# Substitutions in an antibody against a DUF2007 domain

The surface covered by this antibody ran from the end of a helix, through a loop, to a strand bearing two phenylalanines, with acidic residues at its margins. It belonged to a DUF2007 domain-containing protein from Alphaproteobacteria.

Target sequence: MIAIIKTNNPVTMSFARSVLQDSDIGFFMADVNASILEGSVGAILIRLMIIDEDEADARKALIAAGLEKELEPPSK

Starting antibody Fv: VH: EVQLQQSGAELVKPGASVKLSCTSSGFTITDYYIQWVKQRPEEGLEWIGRINSKTGTTKYDPKFQGKATITVDTSSNTAYLQLNSLTSEDTALYYCTRSELGEMGEFDYWGQGTLVTVSA VL: DIQMTQSPASLSASVGETVTITCRASGNIFGLLSWFQQKQGKSPQLLVYSASNLFDGVPSRFSGSGSGTQYSLKINSLQPEDFGTYYCQHPPFYRATFGGGTKLEIK

Computed backbone of the complex, before any changes:
Amino acid sequence: MIAIIKTNNPVTMSFARSVLQDSDIGFFMADVNASILEGSVGAILIRLMIIDEDEADARKALIAAGLEKELEPPSK
Amino acid sequence: EVQLQQSGAELVKPGASVKLSCTSSGFTITDYYIQWVKQRPEEGLEWIGRINSKTGTTKYDPKFQGKATITVDTSSNTAYLQLNSLTSEDTALYYCTRSELGEMGEFDYWGQGTLVTVSA
Amino acid sequence: DIQMTQSPASLSASVGETVTITCRASGNIFGLLSWFQQKQGKSPQLLVYSASNLFDGVPSRFSGSGSGTQYSLKINSLQPEDFGTYYCQHPPFYRATFGGGTKLEIK
Repeated sequence: MIAIIKTNNPVTMSFARSVLQDSDIGFFMADVNASILEGSVGAILIRLMIIDEDEADARKALIAAGLEKELEPPSK
Repeated sequence: EVQLQQSGAELVKPGASVKLSCTSSGFTITDYYIQWVKQRPEEGLEWIGRINSKTGTTKYDPKFQGKATITVDTSSNTAYLQLNSLTSEDTALYYCTRSELGEMGEFDYWGQGTLVTVSA
Repeated sequence: DIQMTQSPASLSASVGETVTITCRASGNIFGLLSWFQQKQGKSPQLLVYSASNLFDGVPSRFSGSGSGTQYSLKINSLQPEDFGTYYCQHPPFYRATFGGGTKLEIK
């Protein structure tokens, strides 16, 4: 499993989840509670998690949707 | 009321094919995956694969690649499981179930199961 | 690929006892684990999702817990209708995987 996006921006997160859903890519969010405890000032970011096998397809879809700047570096 | 109604029991010969149906009611099928699960006697539950009812795209366990073909007809709210080149190993109960699209959703409602018996 | 190891394979208990069934994942599944009950001749029924959330209509004597790779289903004060087979499942990824099952029998 990998983090494809790390952000505390709820608009970015909601949009990224919608893009992945439309592309038939499963996801979940990690570190939600840890980010809340930090007070959401960029110290601990919420991770949008996908499986490794979907990375190429997920990156393609998120770039096409205009989220290239939000992407984590490629895992390879 | 959410329901998945499956087709009746099948008795088939080795080498034949069979097509099982799963008709949904009480929900919008295009918001869901339809999942297929195999259960042989004395064996646990095995995931076969699923179909995105909105796009028609499928994913299969590698063990069922070439054995199973999953399709959907959204106009009739019906998903299908076709099993090819049947052997005694295919004798089992076959369930359909649903999960929400996109998120890693739970298999919340199940069909009653269809018994397939492969007999010489 | 995540593999689920469920224990014990079978368990005998009396009405009114408390039992615990365990499930171990081969890697961290971040609480993405469901529990099912299957009574003989019936389809599986969802009991618990996301490790600890009870599905609608499930009695509060059922509880799920765990994190990382270790998860448990606890049944307090067993009732006659609780006997059957219990499965854990990691549902969210390709090759949705089931544990081998735990048969809960009346003692």

Residues were numbered sequentially along each chain, not by an antibody convention. All structures, and all gains or losses in binding, were computed rather than measured.

Initially, heavy-chain CDR-H2 surrounded target Asp24, CDR-H3 lay along target Phe27, and light-chain side chains rested on target Met1, Phe28 and Ile51. Each variant was compared with the template, the best design up to that point.

## 1. Light-chain Phe30Tyr

Replacing Phe30 in CDR-L1 with tyrosine left predicted binding essentially unchanged. The ring still lay against target Met1 and Phe28 and now also reached Met49. The site appeared to tolerate a hydroxyl without rewarding it, and phenylalanine was retained.

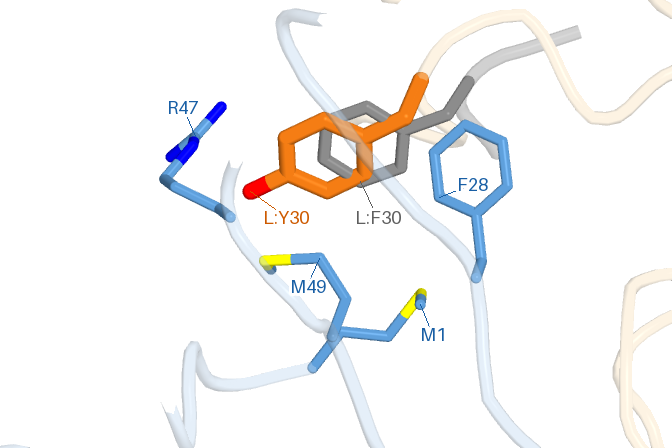
Light-chain Phe30Tyr near target Met1, Phe28 and Met49, with the old side chain gray, the new one orange and target residues blue. These views use one predicted model apiece and draw its polar contacts as dashes; the text counts only contacts that most of the models share.

## 2. Light-chain Tyr94Phe

Tyr94Phe, in CDR-L3, was predicted to bind about as tightly as the template. Removing the hydroxyl eliminated a hydrogen bond to target Asp54 but preserved packing on Ile51. That bond probably contributed little, as is common when water competes for the same partners. Tyrosine stayed.

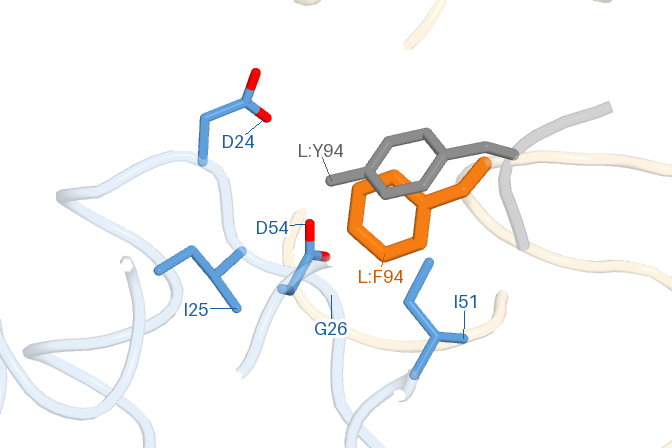
Light-chain Tyr94Phe beside target Ile51 and Asp54.

## 3. Heavy-chain Asn52Tyr

With tyrosine in place of Asn52 in CDR-H2, the antibody was predicted to bind more weakly. Asparagine had touched and hydrogen-bonded to target Asp24, whereas the variant could not be placed reliably on the target. The ring may have been too bulky for this polar cluster, and it was not kept.

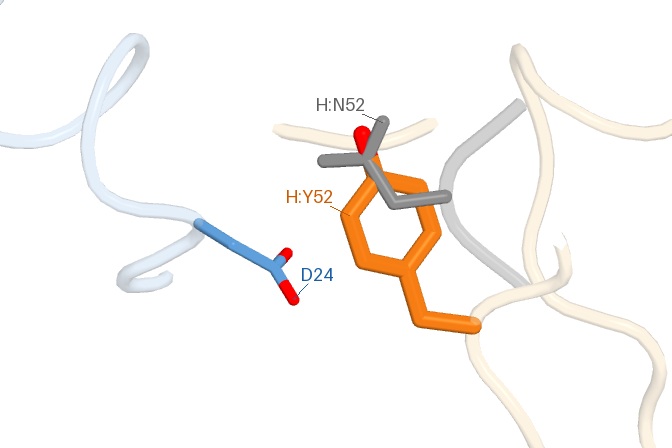
Heavy-chain Asn52Tyr beside target Asp24.

## 4. Heavy-chain Met104Phe

The CDR-H3 substitution Met104Phe made no appreciable difference to predicted binding. Methionine had only grazed target Gly26, Phe27 and Phe28. Phenylalanine settled against both target rings, and light-chain Phe93 also reached Phe27. The extra contact brought no evident advantage, so methionine remained.

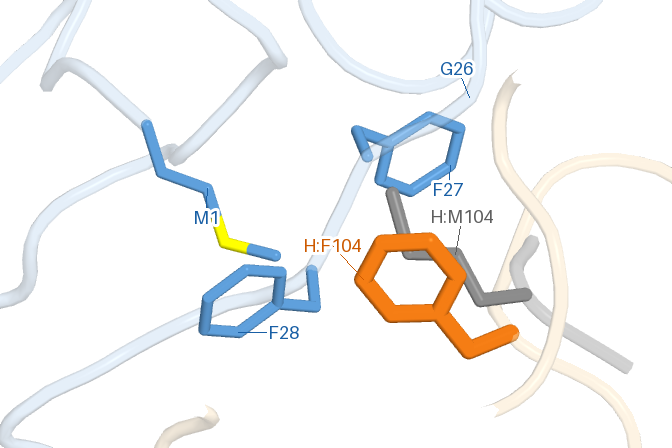
Heavy-chain Met104Phe with target Gly26, Phe27 and Phe28.

## 5. Heavy-chain Leu101Val

Shortening Leu101 in CDR-H3 to valine preserved predicted binding. Both side chains merely brushed target Gln21, suggesting a peripheral position. A potentially repulsive approach between light-chain Asp1 and target Glu53 disappeared without apparent benefit. The template was unchanged.

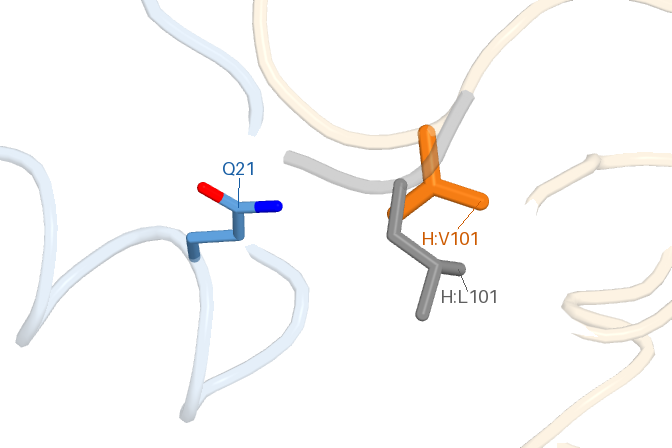
Heavy-chain Leu101Val near target Gln21.

## 6. Heavy-chain Thr57Gly

Thr57Gly, in CDR-H2, was predicted to bind much like the template. Threonine had hydrogen-bonded to target Asp24, which glycine scarcely reached. Because heavy-chain Tyr33, Arg50 and Asn52 also engaged that carboxylate, one partner may have been dispensable. Threonine was retained.

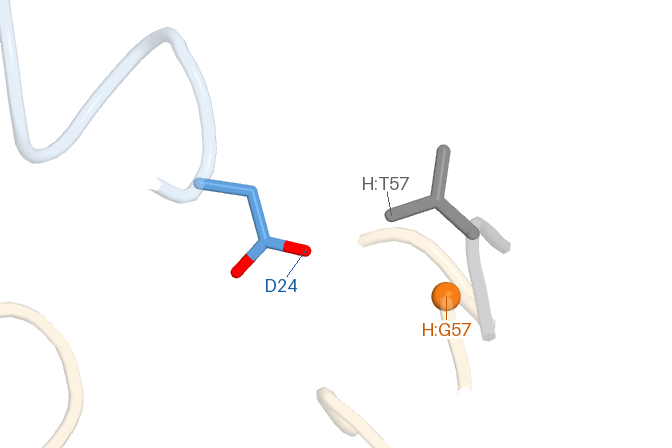
Heavy-chain Thr57Gly near target Asp24.

## 7. Light-chain Phe93Ile

Isoleucine in place of Phe93 in CDR-L3 neither tightened nor weakened predicted binding appreciably. The ring had rested on target Met1 and Ile51, while isoleucine met Gly26 instead. The aromatic contacts thus seemed replaceable, although the substitution was not adopted.

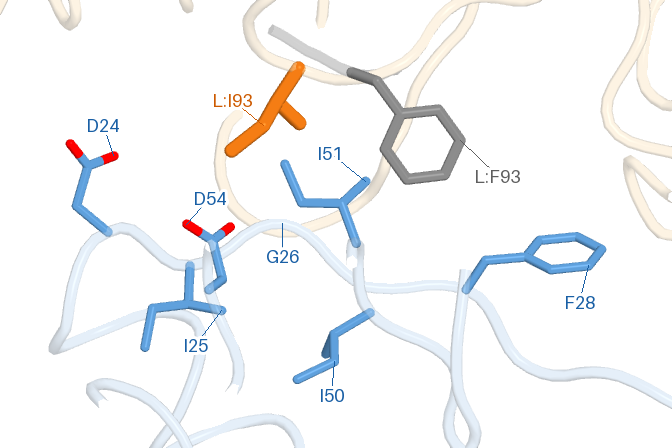
Light-chain Phe93Ile near target Gly26 and Ile51.

## 8. Light-chain Phe93Asn

Asparagine at the same position gave a variant predicted to bind more tightly. It gave up the ring's contacts with target Met1 and Ile51 and only skimmed Gly26, while light-chain Phe30 lost contact with target Phe28. These losses did not explain the gain, though a small polar residue may have let neighboring loops settle better. This variant became the template.

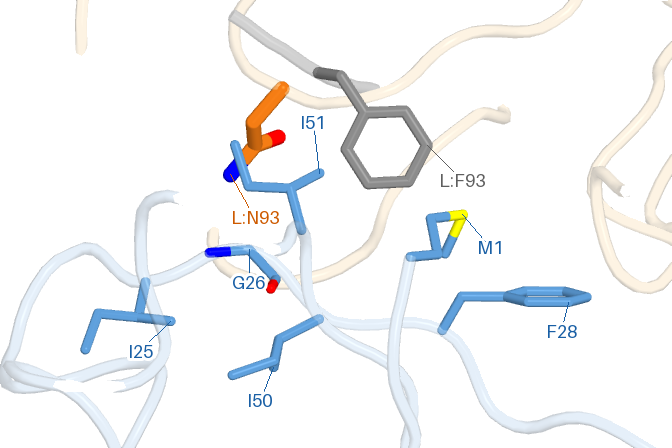
Light-chain Phe93Asn near target Met1, Gly26 and Ile51.

## 9. Light-chain Tyr94Leu

Tyr94Leu was predicted to bind more weakly than the new template. Tyrosine had lain against target Ile51 and Asp54; leucine touched Gly26, Phe27, Phe28 and Ile51 in a shifted pose.

Heavy-chain Glu103 gained contacts with target Phe28 and the Met29 backbone, but heavy-chain Gly102 lost its backbone hydrogen bond to target Phe27, and heavy-chain Met104 left target Met1 and Gly26. Displacement of CDR-H3 plausibly outweighed the new contacts. Tyrosine stayed.

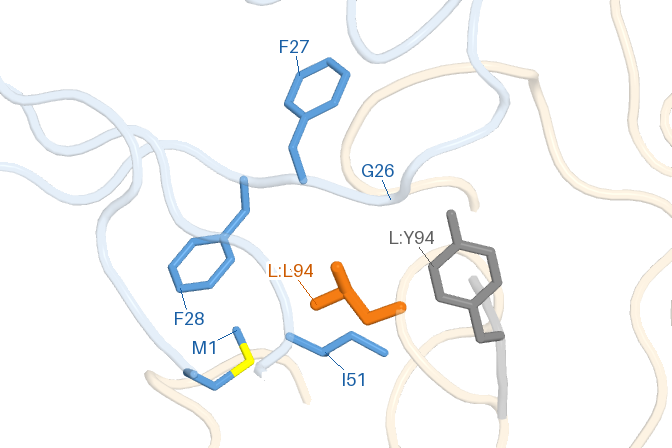
Light-chain Tyr94Leu with target Gly26, Phe27, Phe28 and Ile51, the old binder laid onto the new pose.

## 10. Heavy-chain Met104Asn

Changing Met104 to asparagine produced a variant predicted to bind far more weakly. In this template, methionine nestled against target Met1, Gly26, Phe27 and Phe28 and formed a backbone hydrogen bond with Phe27. Asparagine held no lasting contact. The heavy-chain Gly102 bond and light-chain Leu32 contact with target Met1 also vanished, although light-chain Phe30 regained target Phe28.

Together with the earlier tolerance of phenylalanine, this suggested a need for a sizeable nonpolar side chain. Methionine was kept.

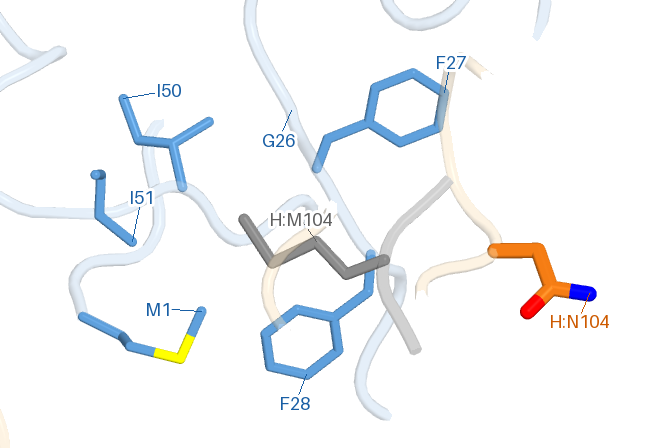
Heavy-chain Met104Asn with target Met1, Gly26, Phe27 and Phe28.

## 11. Heavy-chain Glu103Met

The CDR-H3 variant Glu103Met was predicted to bind more weakly. Glutamate had combined packing on target Phe27 with a salt bridge to Arg17. Methionine touched both Phe27 and Phe28 but could not pair with the arginine. The charge pair was apparently worth more than the added packing, and glutamate remained.

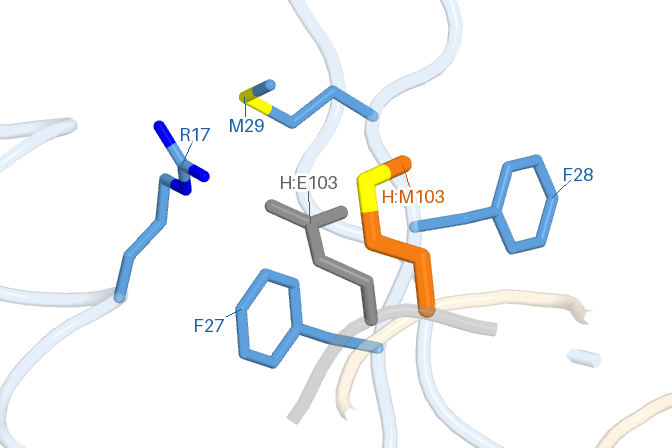
Heavy-chain Glu103Met with target Arg17, Phe27 and Phe28.

## 12. Light-chain Tyr94Asn

With asparagine replacing Tyr94, the antibody was predicted to bind more tightly. Contact with target Ile51 persisted, while that with Asp54 was lost, as was the salt bridge between heavy-chain Arg50 and target Asp24. No new contact accounted for the improvement, but a compact amide may have suited the boundary between Ile51 and its acidic neighbors. Asn94 joined Asn93 in the template.

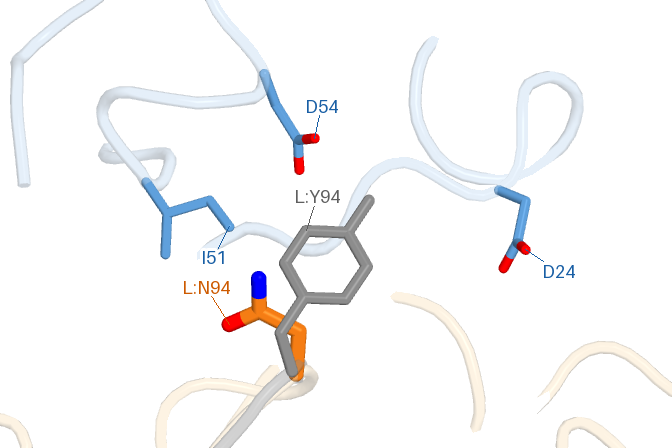
Light-chain Tyr94Asn near target Ile51 and Asp54.

## 13. Light-chain Leu32Tyr

Leu32Tyr, in CDR-L1, was predicted to bind much more weakly. Leucine had fitted against target Met1 and Phe28, but tyrosine yielded no dependable model of the complex. A longer, rigid side chain probably crowded this nonpolar patch, and leucine was retained.

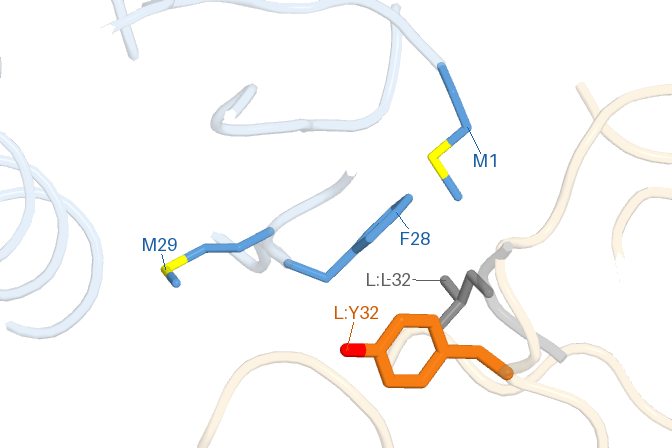
Light-chain Leu32Tyr beside target Met1 and Phe28.

## 14. Heavy-chain Gly102Ser

Serine in place of Gly102 in CDR-H3 gave a variant predicted to bind far more weakly. Glycine had formed a backbone hydrogen bond with target Phe27; with serine, the binding pose became uncertain. Even a small side chain may have hindered the loop's close approach or preferred conformation. Glycine stayed.

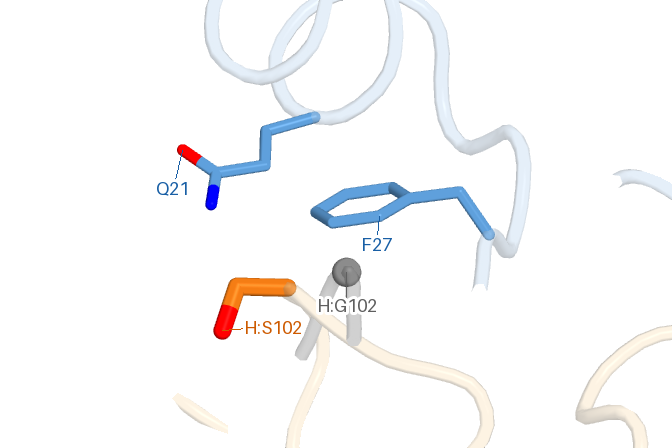
Heavy-chain Gly102Ser near target Gln21 and Phe27.

## 15. Heavy-chain Gly102Lys

The Gly102Lys variant was also predicted to bind much more weakly. Lysine only grazed target Gln21 and Phe27, and the backbone bond disappeared. Light-chain Ser50 and Asn94 lost target Phe28 and Ile51, respectively, and light-chain Asp1 approached the like-charged target Glu53. Renewed contacts from heavy-chain Arg50 and Asn52 to target Asp24 evidently did not compensate, and the template stood.

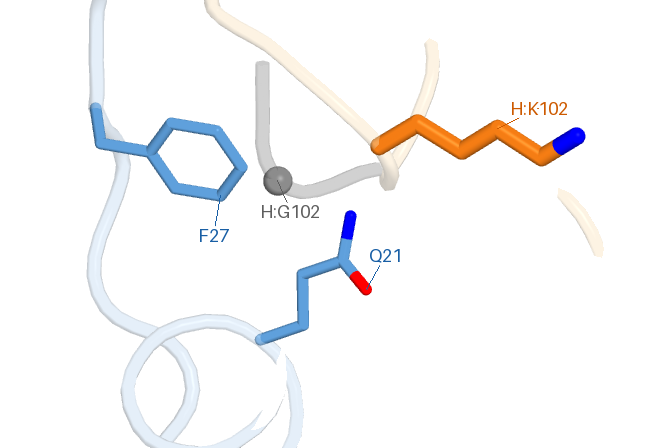
Heavy-chain Gly102Lys near target Gln21 and Phe27.

## 16. Heavy-chain Gly102Phe

With phenylalanine at position 102, the antibody was again predicted to bind far more weakly. Yet the backbone bond survived, and the residue lay against target Gln21, Asp24 and Phe27. Light-chain Pro92, Asn94 and Arg95 gained contacts with target Ile51, Asp54 and Glu53, respectively, while light-chain Ser50 left target Phe28.

The contacts did not explain so large a decline. Taken together, the substitutions here suggested that glycine's small size or backbone freedom mattered beyond the hydrogen bond, and it was kept.

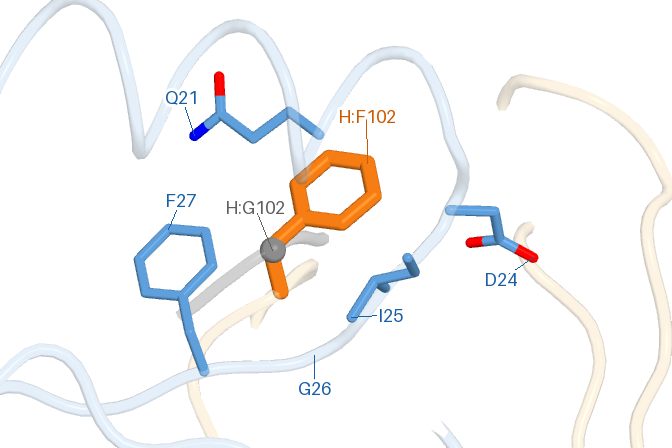
Heavy-chain Gly102Phe with target Gln21, Asp24 and Phe27.

## 17. Heavy-chain Glu106Lys

The charge reversal Glu106Lys, in CDR-H3, was predicted to bind more tightly. Neither side chain made sustained contact with the target. Elsewhere, heavy-chain Lys54 packed and formed a salt bridge with target Asp24, heavy-chain Asn52 lost its hydrogen bond to that residue, and heavy-chain Lys59 paired with target Glu53.

The benefit was presumably indirect, arising from better charge complementarity with an acidic target or a change in loop position. This variant became the template.

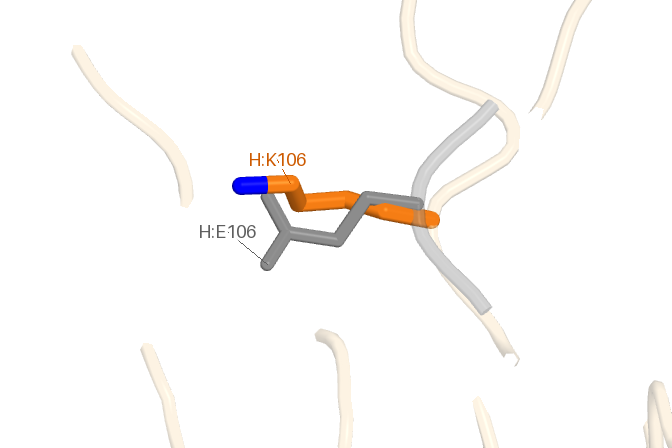
Heavy-chain Glu106Lys, with no target residue close enough to be drawn.

## 18. Light-chain Asn94Phe

Replacing Asn94 with phenylalanine gave a variant predicted to bind much more weakly. Asparagine had touched target Ile51 and hydrogen-bonded to Glu53, whereas phenylalanine maintained no contact. Heavy-chain Tyr33, Asn52 and Thr57 formed hydrogen bonds to target Asp24, but the salt bridges of heavy-chain Lys54 and Lys59 were lost.

Phenylalanine had been neutral as a replacement for tyrosine in the starting design. Here it displaced a residue that apparently fitted better, and asparagine was retained.

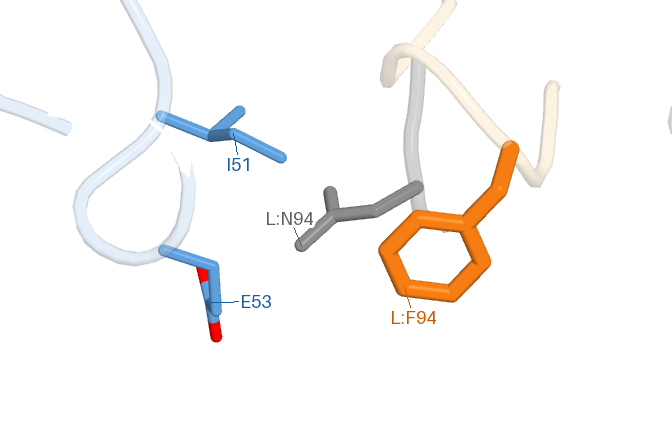
Light-chain Asn94Phe near target Ile51 and Glu53.

## The resulting antibody

The best design was variant 17, carrying light-chain Phe93Asn and Tyr94Asn and heavy-chain Glu106Lys. It was predicted to bind far more tightly than the starting antibody, with a confidently modelled interface.

Final sequence: VH: EVQLQQSGAELVKPGASVKLSCTSSGFTITDYYIQWVKQRPEEGLEWIGRINSKTGTTKYDPKFQGKATITVDTSSNTAYLQLNSLTSEDTALYYCTRSELGEMGKFDYWGQGTLVTVSA VL: DIQMTQSPASLSASVGETVTITCRASGNIFGLLSWFQQKQGKSPQLLVYSASNLFDGVPSRFSGSGSGTQYSLKINSLQPEDFGTYYCQHPPNNRATFGGGTKLEIK

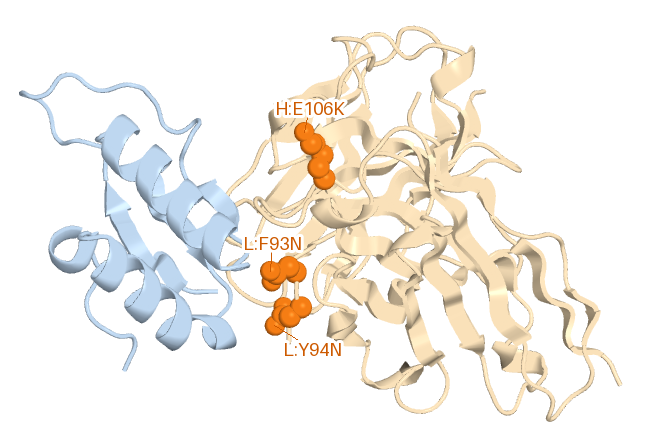
The whole final complex, with the target pale blue, the antibody pale orange and side chains that differ from the start as orange spheres.

## What the target asked of a binder

The predictions favored a CDR-H3 lying closely along target Phe27. This called for glycine at heavy-chain 102, glutamate at 103 to pair with target Arg17, and a sizeable nonpolar residue such as methionine at 104. Alongside, light-chain Leu32 covered target Met1 and Phe28, and an aromatic residue at light-chain 30 extended the packing. Light-chain Ser52 and Asn53 hydrogen-bonded to target Asn33, although their importance was untested.

Near the acidic margin, the predictions favored compact polar residues at light-chain 93 and 94, and lysine over glutamate at heavy-chain 106, with heavy-chain Lys54 and Lys59 meeting target Asp24 and Glu53. They disfavored every side chain tried at heavy-chain 102, removal of the charge at 103, asparagine at 104, tyrosine at heavy-chain 52 or light-chain 32, and leucine or phenylalanine at light-chain 94. Additional hydrophobic contact alone was a poor guide to tighter predicted binding.